The target is the CinA C-terminal domain-containing protein from Aliivibrio fischeri.

Target sequence: MLGVPEELIEAFGAVSEPVVCAMVEGALKLSRADIVVAVSGVAGPGGGTAHKPVGTVCLAWGERQGGIRTDTFWFPGDRHAIRTAAITQGLLGVWEWVCKPALA

Starting antibody Fv, with heavy (HC) and light (LC) chains each numbered sequentially: VH: QVQLVESGPGRVKPSQTLSLTCTVSGDSNKRRIYYYNWIRQPAGKELEWIGRILDFGIADYNPSLKSRVTISVDRSKNEFSLTLNSVTAADTAVYFCGRLGYYAGIAYWGQGTLVTVSS VL: AIQMTQSPSTLSASVGDRVTITCRASQDIIFNLAWYQQKPGKAPKLLIYDADTLQSGVPTRFSGSGSGTEFTLTISSLQPDDFASYYCQQTFLGYTFGRGTKVEIK

A model of the two together, with the target as the first chain:
Amino acid sequence: MLGVPEELIEAFGAVSEPVVCAMVEGALKLSRADIVVAVSGVAGPGGGTAHKPVGTVCLAWGERQGGIRTDTFWFPGDRHAIRTAAITQGLLGVWEWVCKPALA
Amino acid sequence: QVQLVESGPGRVKPSQTLSLTCTVSGDSNKRRIYYYNWIRQPAGKELEWIGRILDFGIADYNPSLKSRVTISVDRSKNEFSLTLNSVTAADTAVYFCGRLGYYAGIAYWGQGTLVTVSS
Amino acid sequence: AIQMTQSPSTLSASVGDRVTITCRASQDIIFNLAWYQQKPGKAPKLLIYDADTLQSGVPTRFSGSGSGTEFTLTISSLQPDDFASYYCQQTFLGYTFGRGTKVEIK
Repeated sequence: MLGVPEELIEAFGAVSEPVVCAMVEGALKLSRADIVVAVSGVAGPGGGTAHKPVGTVCLAWGERQGGIRTDTFWFPGDRHAIRTAAITQGLLGVWEWVCKPALA
Repeated sequence: QVQLVESGPGRVKPSQTLSLTCTVSGDSNKRRIYYYNWIRQPAGKELEWIGRILDFGIADYNPSLKSRVTISVDRSKNEFSLTLNSVTAADTAVYFCGRLGYYAGIAYWGQGTLVTVSS
Repeated sequence: AIQMTQSPSTLSASVGDRVTITCRASQDIIFNLAWYQQKPGKAPKLLIYDADTLQSGVPTRFSGSGSGTEFTLTISSLQPDDFASYYCQQTFLGYTFGRGTKVEIK
């Protein structure tokens, strides 16, 4: 649906900044949204690796003419805590983009 | 304000490699990443998209040129470059670099540089 | 590759005329279309993106419409500054420009 190339997933994994950037592009091509946030992460209890342990979350924010910003976070806690932190961080990034564009 | 400036030789001999650099200046928000494009236009003819690159080094190319073209980025120098192999007279054109925010068209263009392929 | 068919190739018009230029995509591109103005010796200038959204600083006499495979650029009342070439570009998959429309004084 979002049009993320399979080569990108093979090269970087599904939890990666290049992949969440591609998700932002796909969402912007398919909708009239002004700002998009994409998230991919390892919420657990399984699915982690040494390089991307449980709690690893990649985020990307994008705007039609404003480019893309990406960040990678590690969040502590169980699955619920990780998912809540990821959502919170995603929403804070949107707020920052809208209200503090020089910082976003 | 964001500015893009193309640089490189104005003349390239047939069968050689065309190399151009686009220098990006005036960008105050370095936390954001963009697609950077190369576009060309032969005299009196249509615009042709050559390819684009994202700051991660991920590039897409016009299929008609893909076998001969490479685009690369050097974020530390605020530069991205074009390499076009095995040029012929048909590659004579004005070459533009441009920046877009993902899908919205190219909002920032360089002034263009003429590259002539001749012996 | 997505082909863009732009028409007409040349258009003669007078100041004050309503001008329309069309582009047809070889496949559904939803709204992913941009319009550019280009004057001789200059880089193209973005007029419209996402089929119908006016770029900042572009006069309101320019408008875009369409979705899917059929798109139109309209200049509601042609001004002397508007005699130029116009290009569409699909921004959905790769990027393909139309062949251009030259708008000339009648």

All structures and binding outcomes here are computed predictions, not measurements.

## Design 1

HC G101 and HC A104 only graze target R64 and Q65, the glycine also brushing G67. What does HC G101L + A104S do?

Result: It ranks lower than the starting reference. Neither residue gains a firm contact, and HC Y34 and LC F31 lose some packing. Added bulk may displace the loop, though neither substitution is isolated.

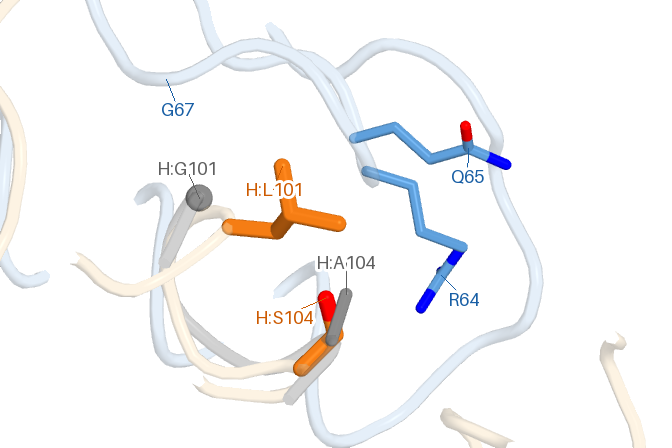
HC G101L + A104S near target R64, Q65 and G67, with old side chains gray, new ones orange and target residues blue. Only one of the repeated predictions is pictured each time, with dashes for its possible hydrogen bonds; the discussion ignores those that don't recur across predictions.

## Design 2

LC N32 rests against target K29 and hydrogen-bonds to its backbone. How does LC N32Y fare?

Result: It is predicted to bind far worse. The model cannot place it reliably, so crowding by the ring is only a guess.

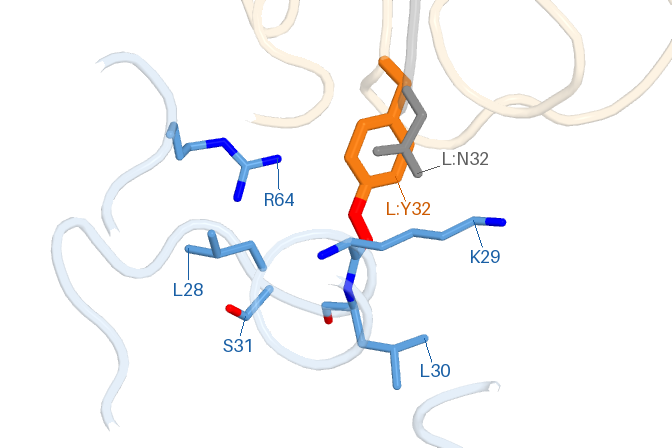
LC N32Y near target L28, K29 and L30.

## Design 3

HC R32 salt-bridges target E63, hydrogen-bonds to the target backbone at G66, P101 and A104, and lies against W97. HC R52 salt-bridges target E25. What follows from HC R32W + R52Y?

Result: The design comes out far behind in the prediction, with no dependable binding geometry. Removing both acidic residues' charged partners is a plausible cause.

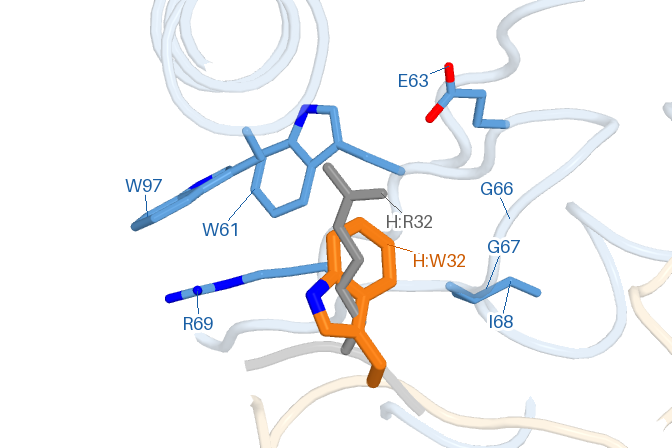
HC R32W near target E63, G66 and W97.

## Design 4

HC I33 pairs backbones with target I68, while LC N32 hydrogen-bonds to target K29. Where does HC I33L + LC N32L rank?

Result: It ranks lower. The backbone pairing survives, but LC L32 touches K29 without the hydrogen bond, and HC R32 loses its salt bridge. These losses may outweigh contacts gained by HC Y102 and HC Y103.

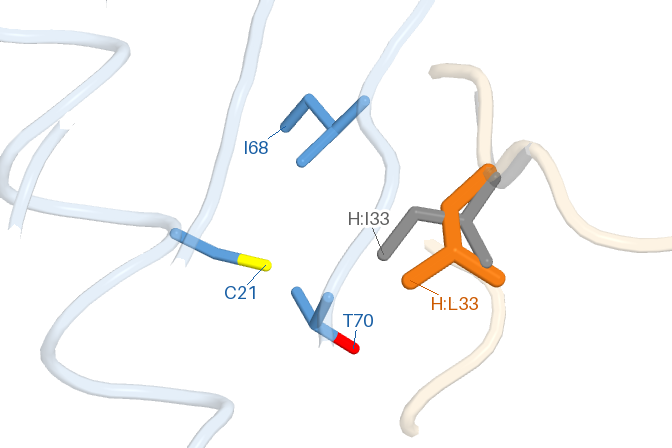
HC I33L near target C21, I68 and T70.

## Design 5

HC Y103 lies against target L28 and R64. What happens when HC Y103F removes its hydroxyl?

Result: Predicted binding is about unchanged, and the reference stays. The ring now meets target E25, L28 and K29, so the hydroxyl seems dispensable here.

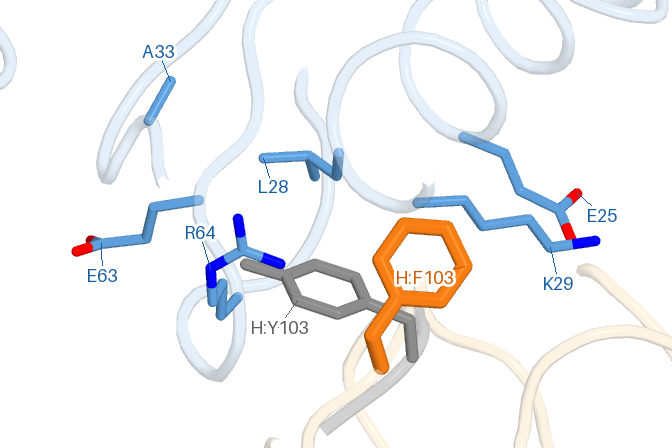
HC Y103F near target E25, L28 and K29.

## Design 6

LC D52 forms a salt bridge with target R32. How does LC D52H compare?

Result: It underperforms in silico. Histidine hardly reaches the arginine, suggesting that the negative charge matters.

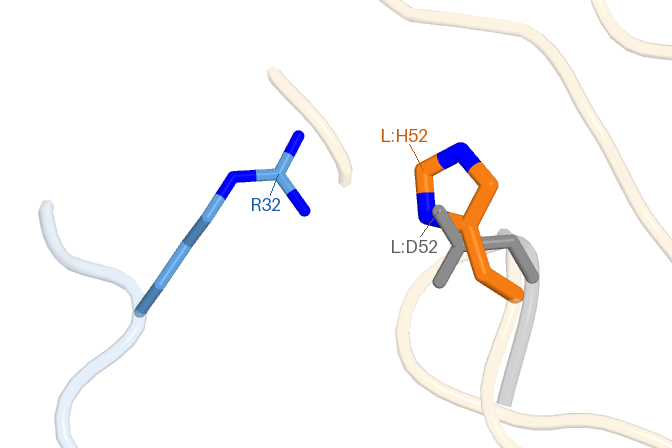
LC D52H beside target R32.

## Design 7

HC Y103 contacts target L28 and R64, and HC A104 skims target R64 and Q65. What does HC Y103F + A104N do?

Result: The pair ranks lower. Phenylalanine sits as in design 5, where it is neutral, which implicates asparagine. Its faint contact with R64 does not explain the loss.

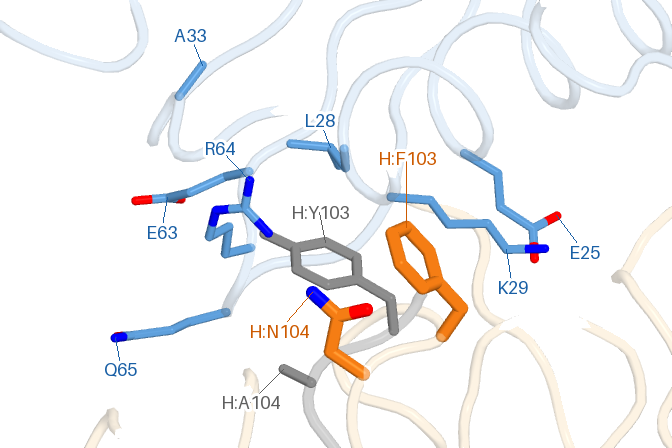
HC Y103F + A104N near target L28, R64 and Q65.

## Design 8

HC F56 covers target E17, P18 and C21, whereas HC A104 makes little contact. How does HC F56H + A104L fare?

Result: It is predicted to bind worse. Histidine keeps only P18. Leucine packs against target R64 and Q65, but LC D50 loses its hydrogen bond to target R32. Either histidine's polarity or leucine's bulk could be responsible.

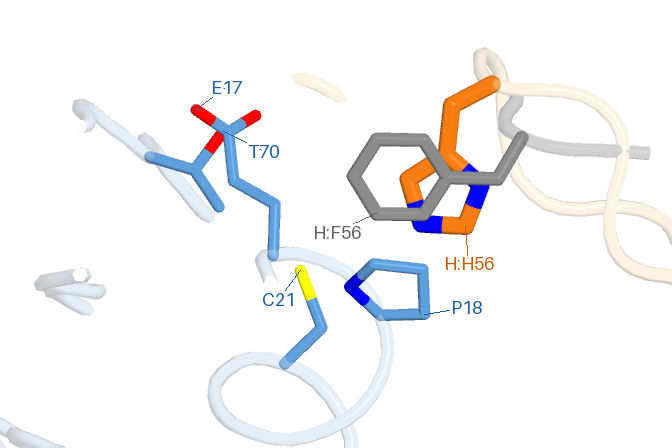
HC F56H near target E17, P18 and C21.

## Design 9

HC Y103 leans on target L28 and R64, and LC T53 brushes target R32. What comes of HC Y103F + LC T53N?

Result: It ranks about level, leaving the reference in place. Phenylalanine repeats its earlier contacts, and asparagine stays as peripheral as threonine.

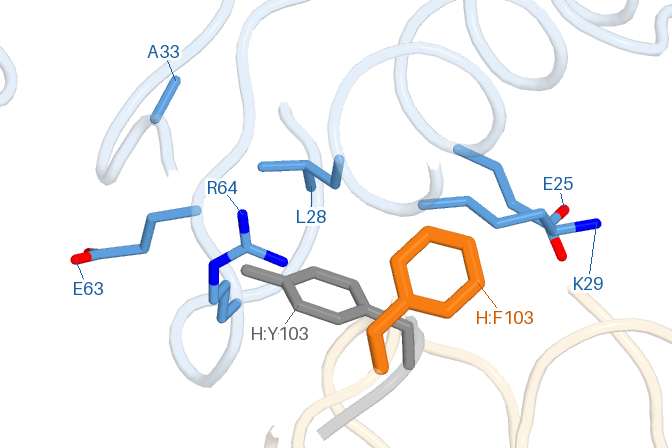
HC Y103F near target L28, K29 and R64.

## Design 10

LC T91 makes only glancing contact with target K29. What does LC T91A do?

Result: It comes out ahead in the prediction and becomes the reference. Alanine is equally marginal, but HC Y102 gains a hydrogen bond to the backbone of target C21, so the benefit may be indirect.

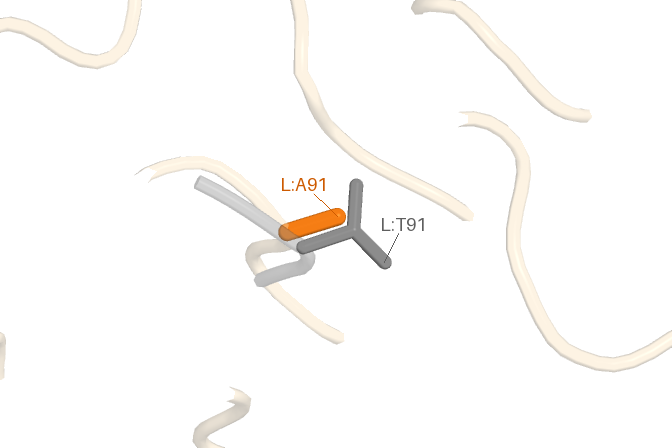
LC T91A, with no target residue close enough to draw.

## Design 11

HC Y102 hydrogen-bonds to target C21 and touches E25, L28 and I68. HC G105 has no consistent contact. How does HC Y102T + G105S compare?

Result: The pair outperforms the reference in silico and is carried forward. Threonine hydrogen-bonds to the target backbone at E63, R64, G66 and G67, serine bonds to target Q65, and HC G101 pairs backbones with G67. Small hydroxyl-bearing residues probably let the loops fit closely, though their separate contributions are unknown.

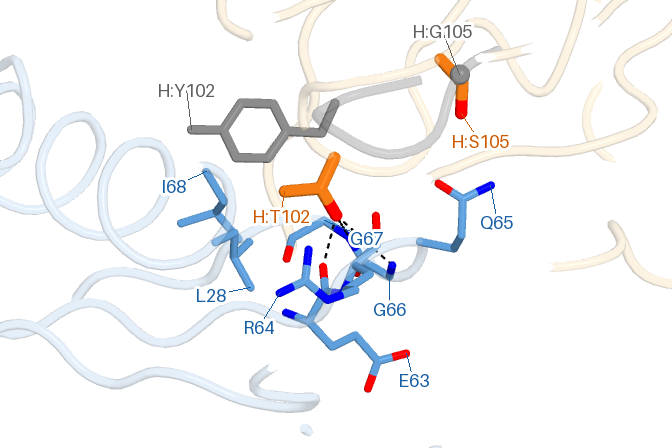
HC Y102T + G105S near target E63 through I68.

## Design 12

HC Y34 rests on target G67, and framework residue LC Y49 on target Q65. Where does HC Y34R + LC Y49V rank?

Result: It ranks lower. Neither replacement holds a steady contact, and HC G101 and HC T102 lose hydrogen bonds. One or both rings may brace this target loop.

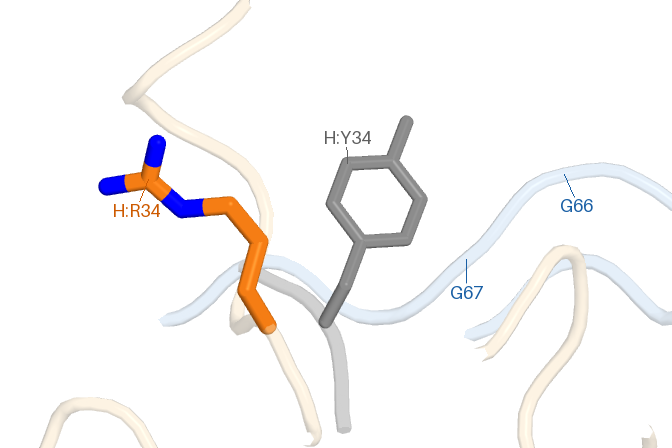
HC Y34R near target G66 and G67.

## Design 13

HC R31 lies against target R69, placing like charges together. What follows from HC R31M?

Result: Predicted binding is worse. Methionine removes the charge but only grazes target I68 and R69, and HC T102 loosens its hold on target R64. Arginine's contact may be worth more than any repulsion costs.

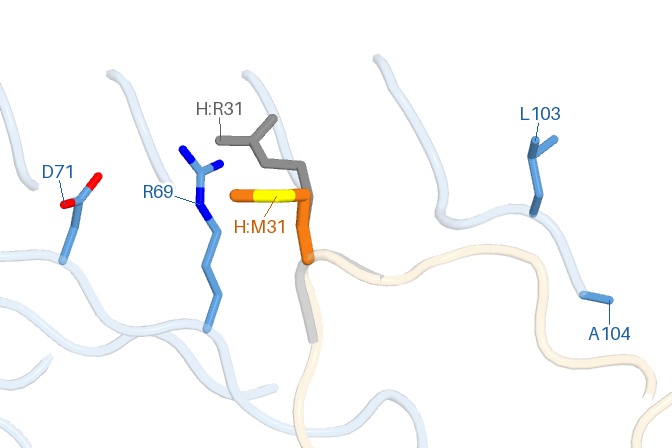
HC R31M near target R69, D71 and L103.

## Design 14

HC R32 hydrogen-bonds to target G66 and A104 and contacts W97, while LC Y49 touches target Q65. How does HC R32I + LC Y49F fare?

Result: It underperforms in silico. Phenylalanine keeps Q65, but isoleucine merely touches target G67, and HC T102 loses hydrogen bonds. The missing arginine is the likelier cause.

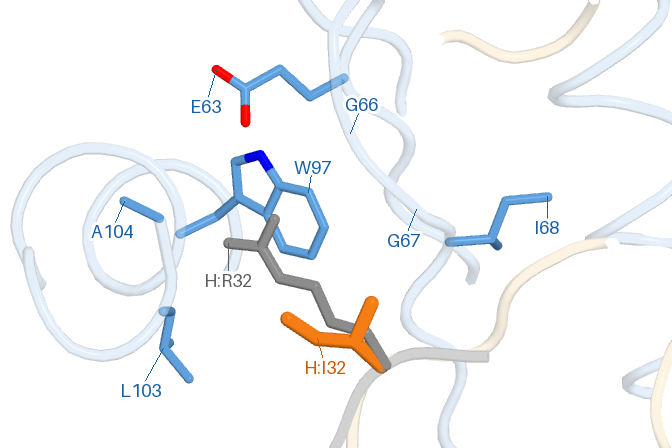
HC R32I near target G66, W97 and A104.

## Design 15

HC F56 now sits against target P18 and C21. What does HC F56L do?

Result: It is predicted to bind better and becomes the reference. Leucine meets target E17 and T70 instead, and HC R32 regains its salt bridge with target E63. A smaller, still nonpolar side chain may fit this patch more comfortably.

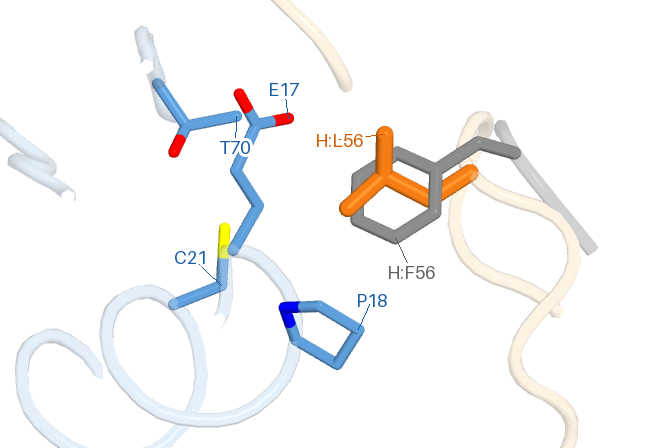
HC F56L near target E17, P18, C21 and T70.

## Design 16

HC R31 hydrogen-bonds to the backbone of target L103, and HC T102 to the target's E63–G67 loop. What comes of HC R31Y + T102Y?

Result: The design ranks far lower. HC Y31 makes scant contact, HC Y102 trades the loop hydrogen bonds for one to target C21, and bonds to target A104 vanish. Both substitutions may contribute.

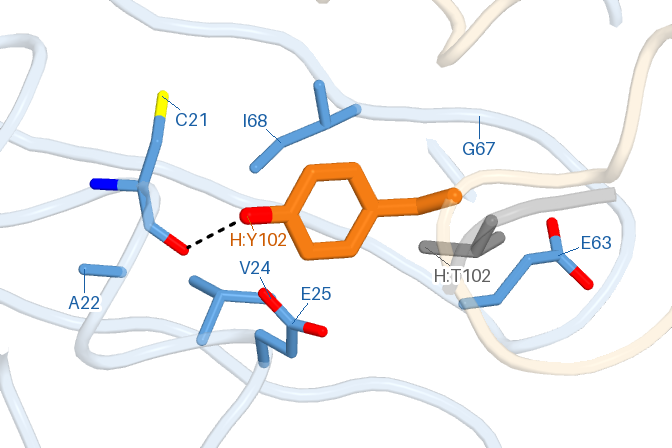
HC T102Y near target C21, E25, G67 and I68.

## Design 17

LC F31 spans target S31, R32 and R64. How does LC F31N compare?

Result: It comes out behind in the prediction. Asparagine keeps only target R32, to which LC D50 loses its hydrogen bond. The broad ring probably helps seat this edge.

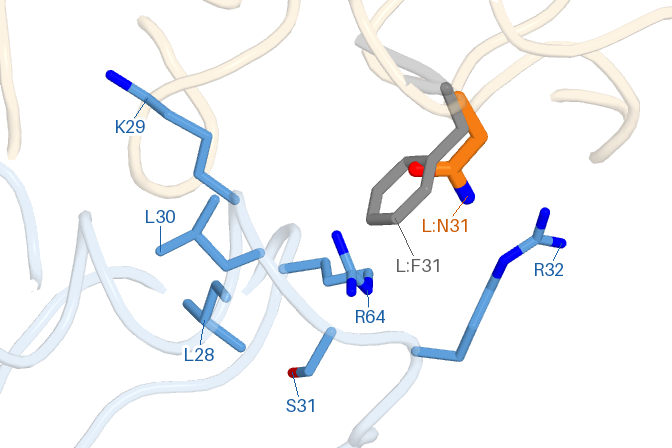
LC F31N near target S31, R32 and R64.

## What the predictions favor

The best is design 15, carrying HC F56L + Y102T + G105S and LC T91A. It is predicted to bind far better than the start.

Final sequence: VH: QVQLVESGPGRVKPSQTLSLTCTVSGDSNKRRIYYYNWIRQPAGKELEWIGRILDLGIADYNPSLKSRVTISVDRSKNEFSLTLNSVTAADTAVYFCGRLGTYASIAYWGQGTLVTVSS VL: AIQMTQSPSTLSASVGDRVTITCRASQDIIFNLAWYQQKPGKAPKLLIYDADTLQSGVPTRFSGSGSGTEFTLTISSLQPDDFASYYCQQAFLGYTFGRGTKVEIK

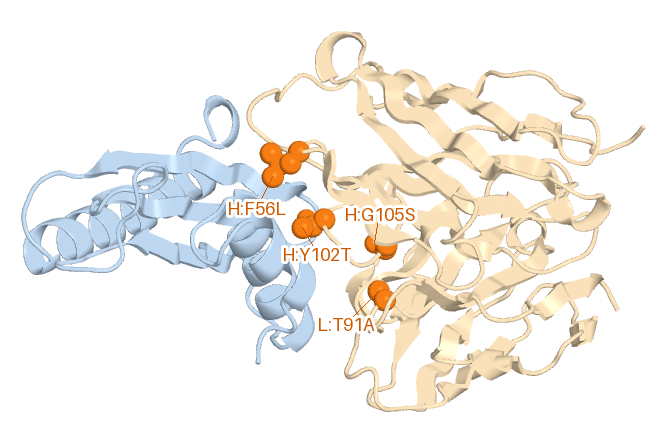
The final complex, with the target pale blue, the binder pale orange and substituted side chains as orange spheres.

The predictions favor close hydrogen bonding to the target's E63–I68 stretch, through small hydroxyl-bearing residues at HC 102 and 105 and the backbones of HC 33 and 101. Aromatic rings at HC 34 and LC 49 flank that stretch.

They also favor complementary charges: arginines at HC 32 and 52 for target E63 and E25, and aspartates at LC 50 and 52 for target R64 and R32. Leucine suits HC 56, phenylalanine LC 31, asparagine LC 32 and alanine LC 91. Arginine at HC 31 is worth keeping despite the nearby like charge.

Designs rank lower when they remove salt bridges, replace the hydrogen-bonding LC N32, or enlarge HC A104, although much of that evidence comes from paired substitutions.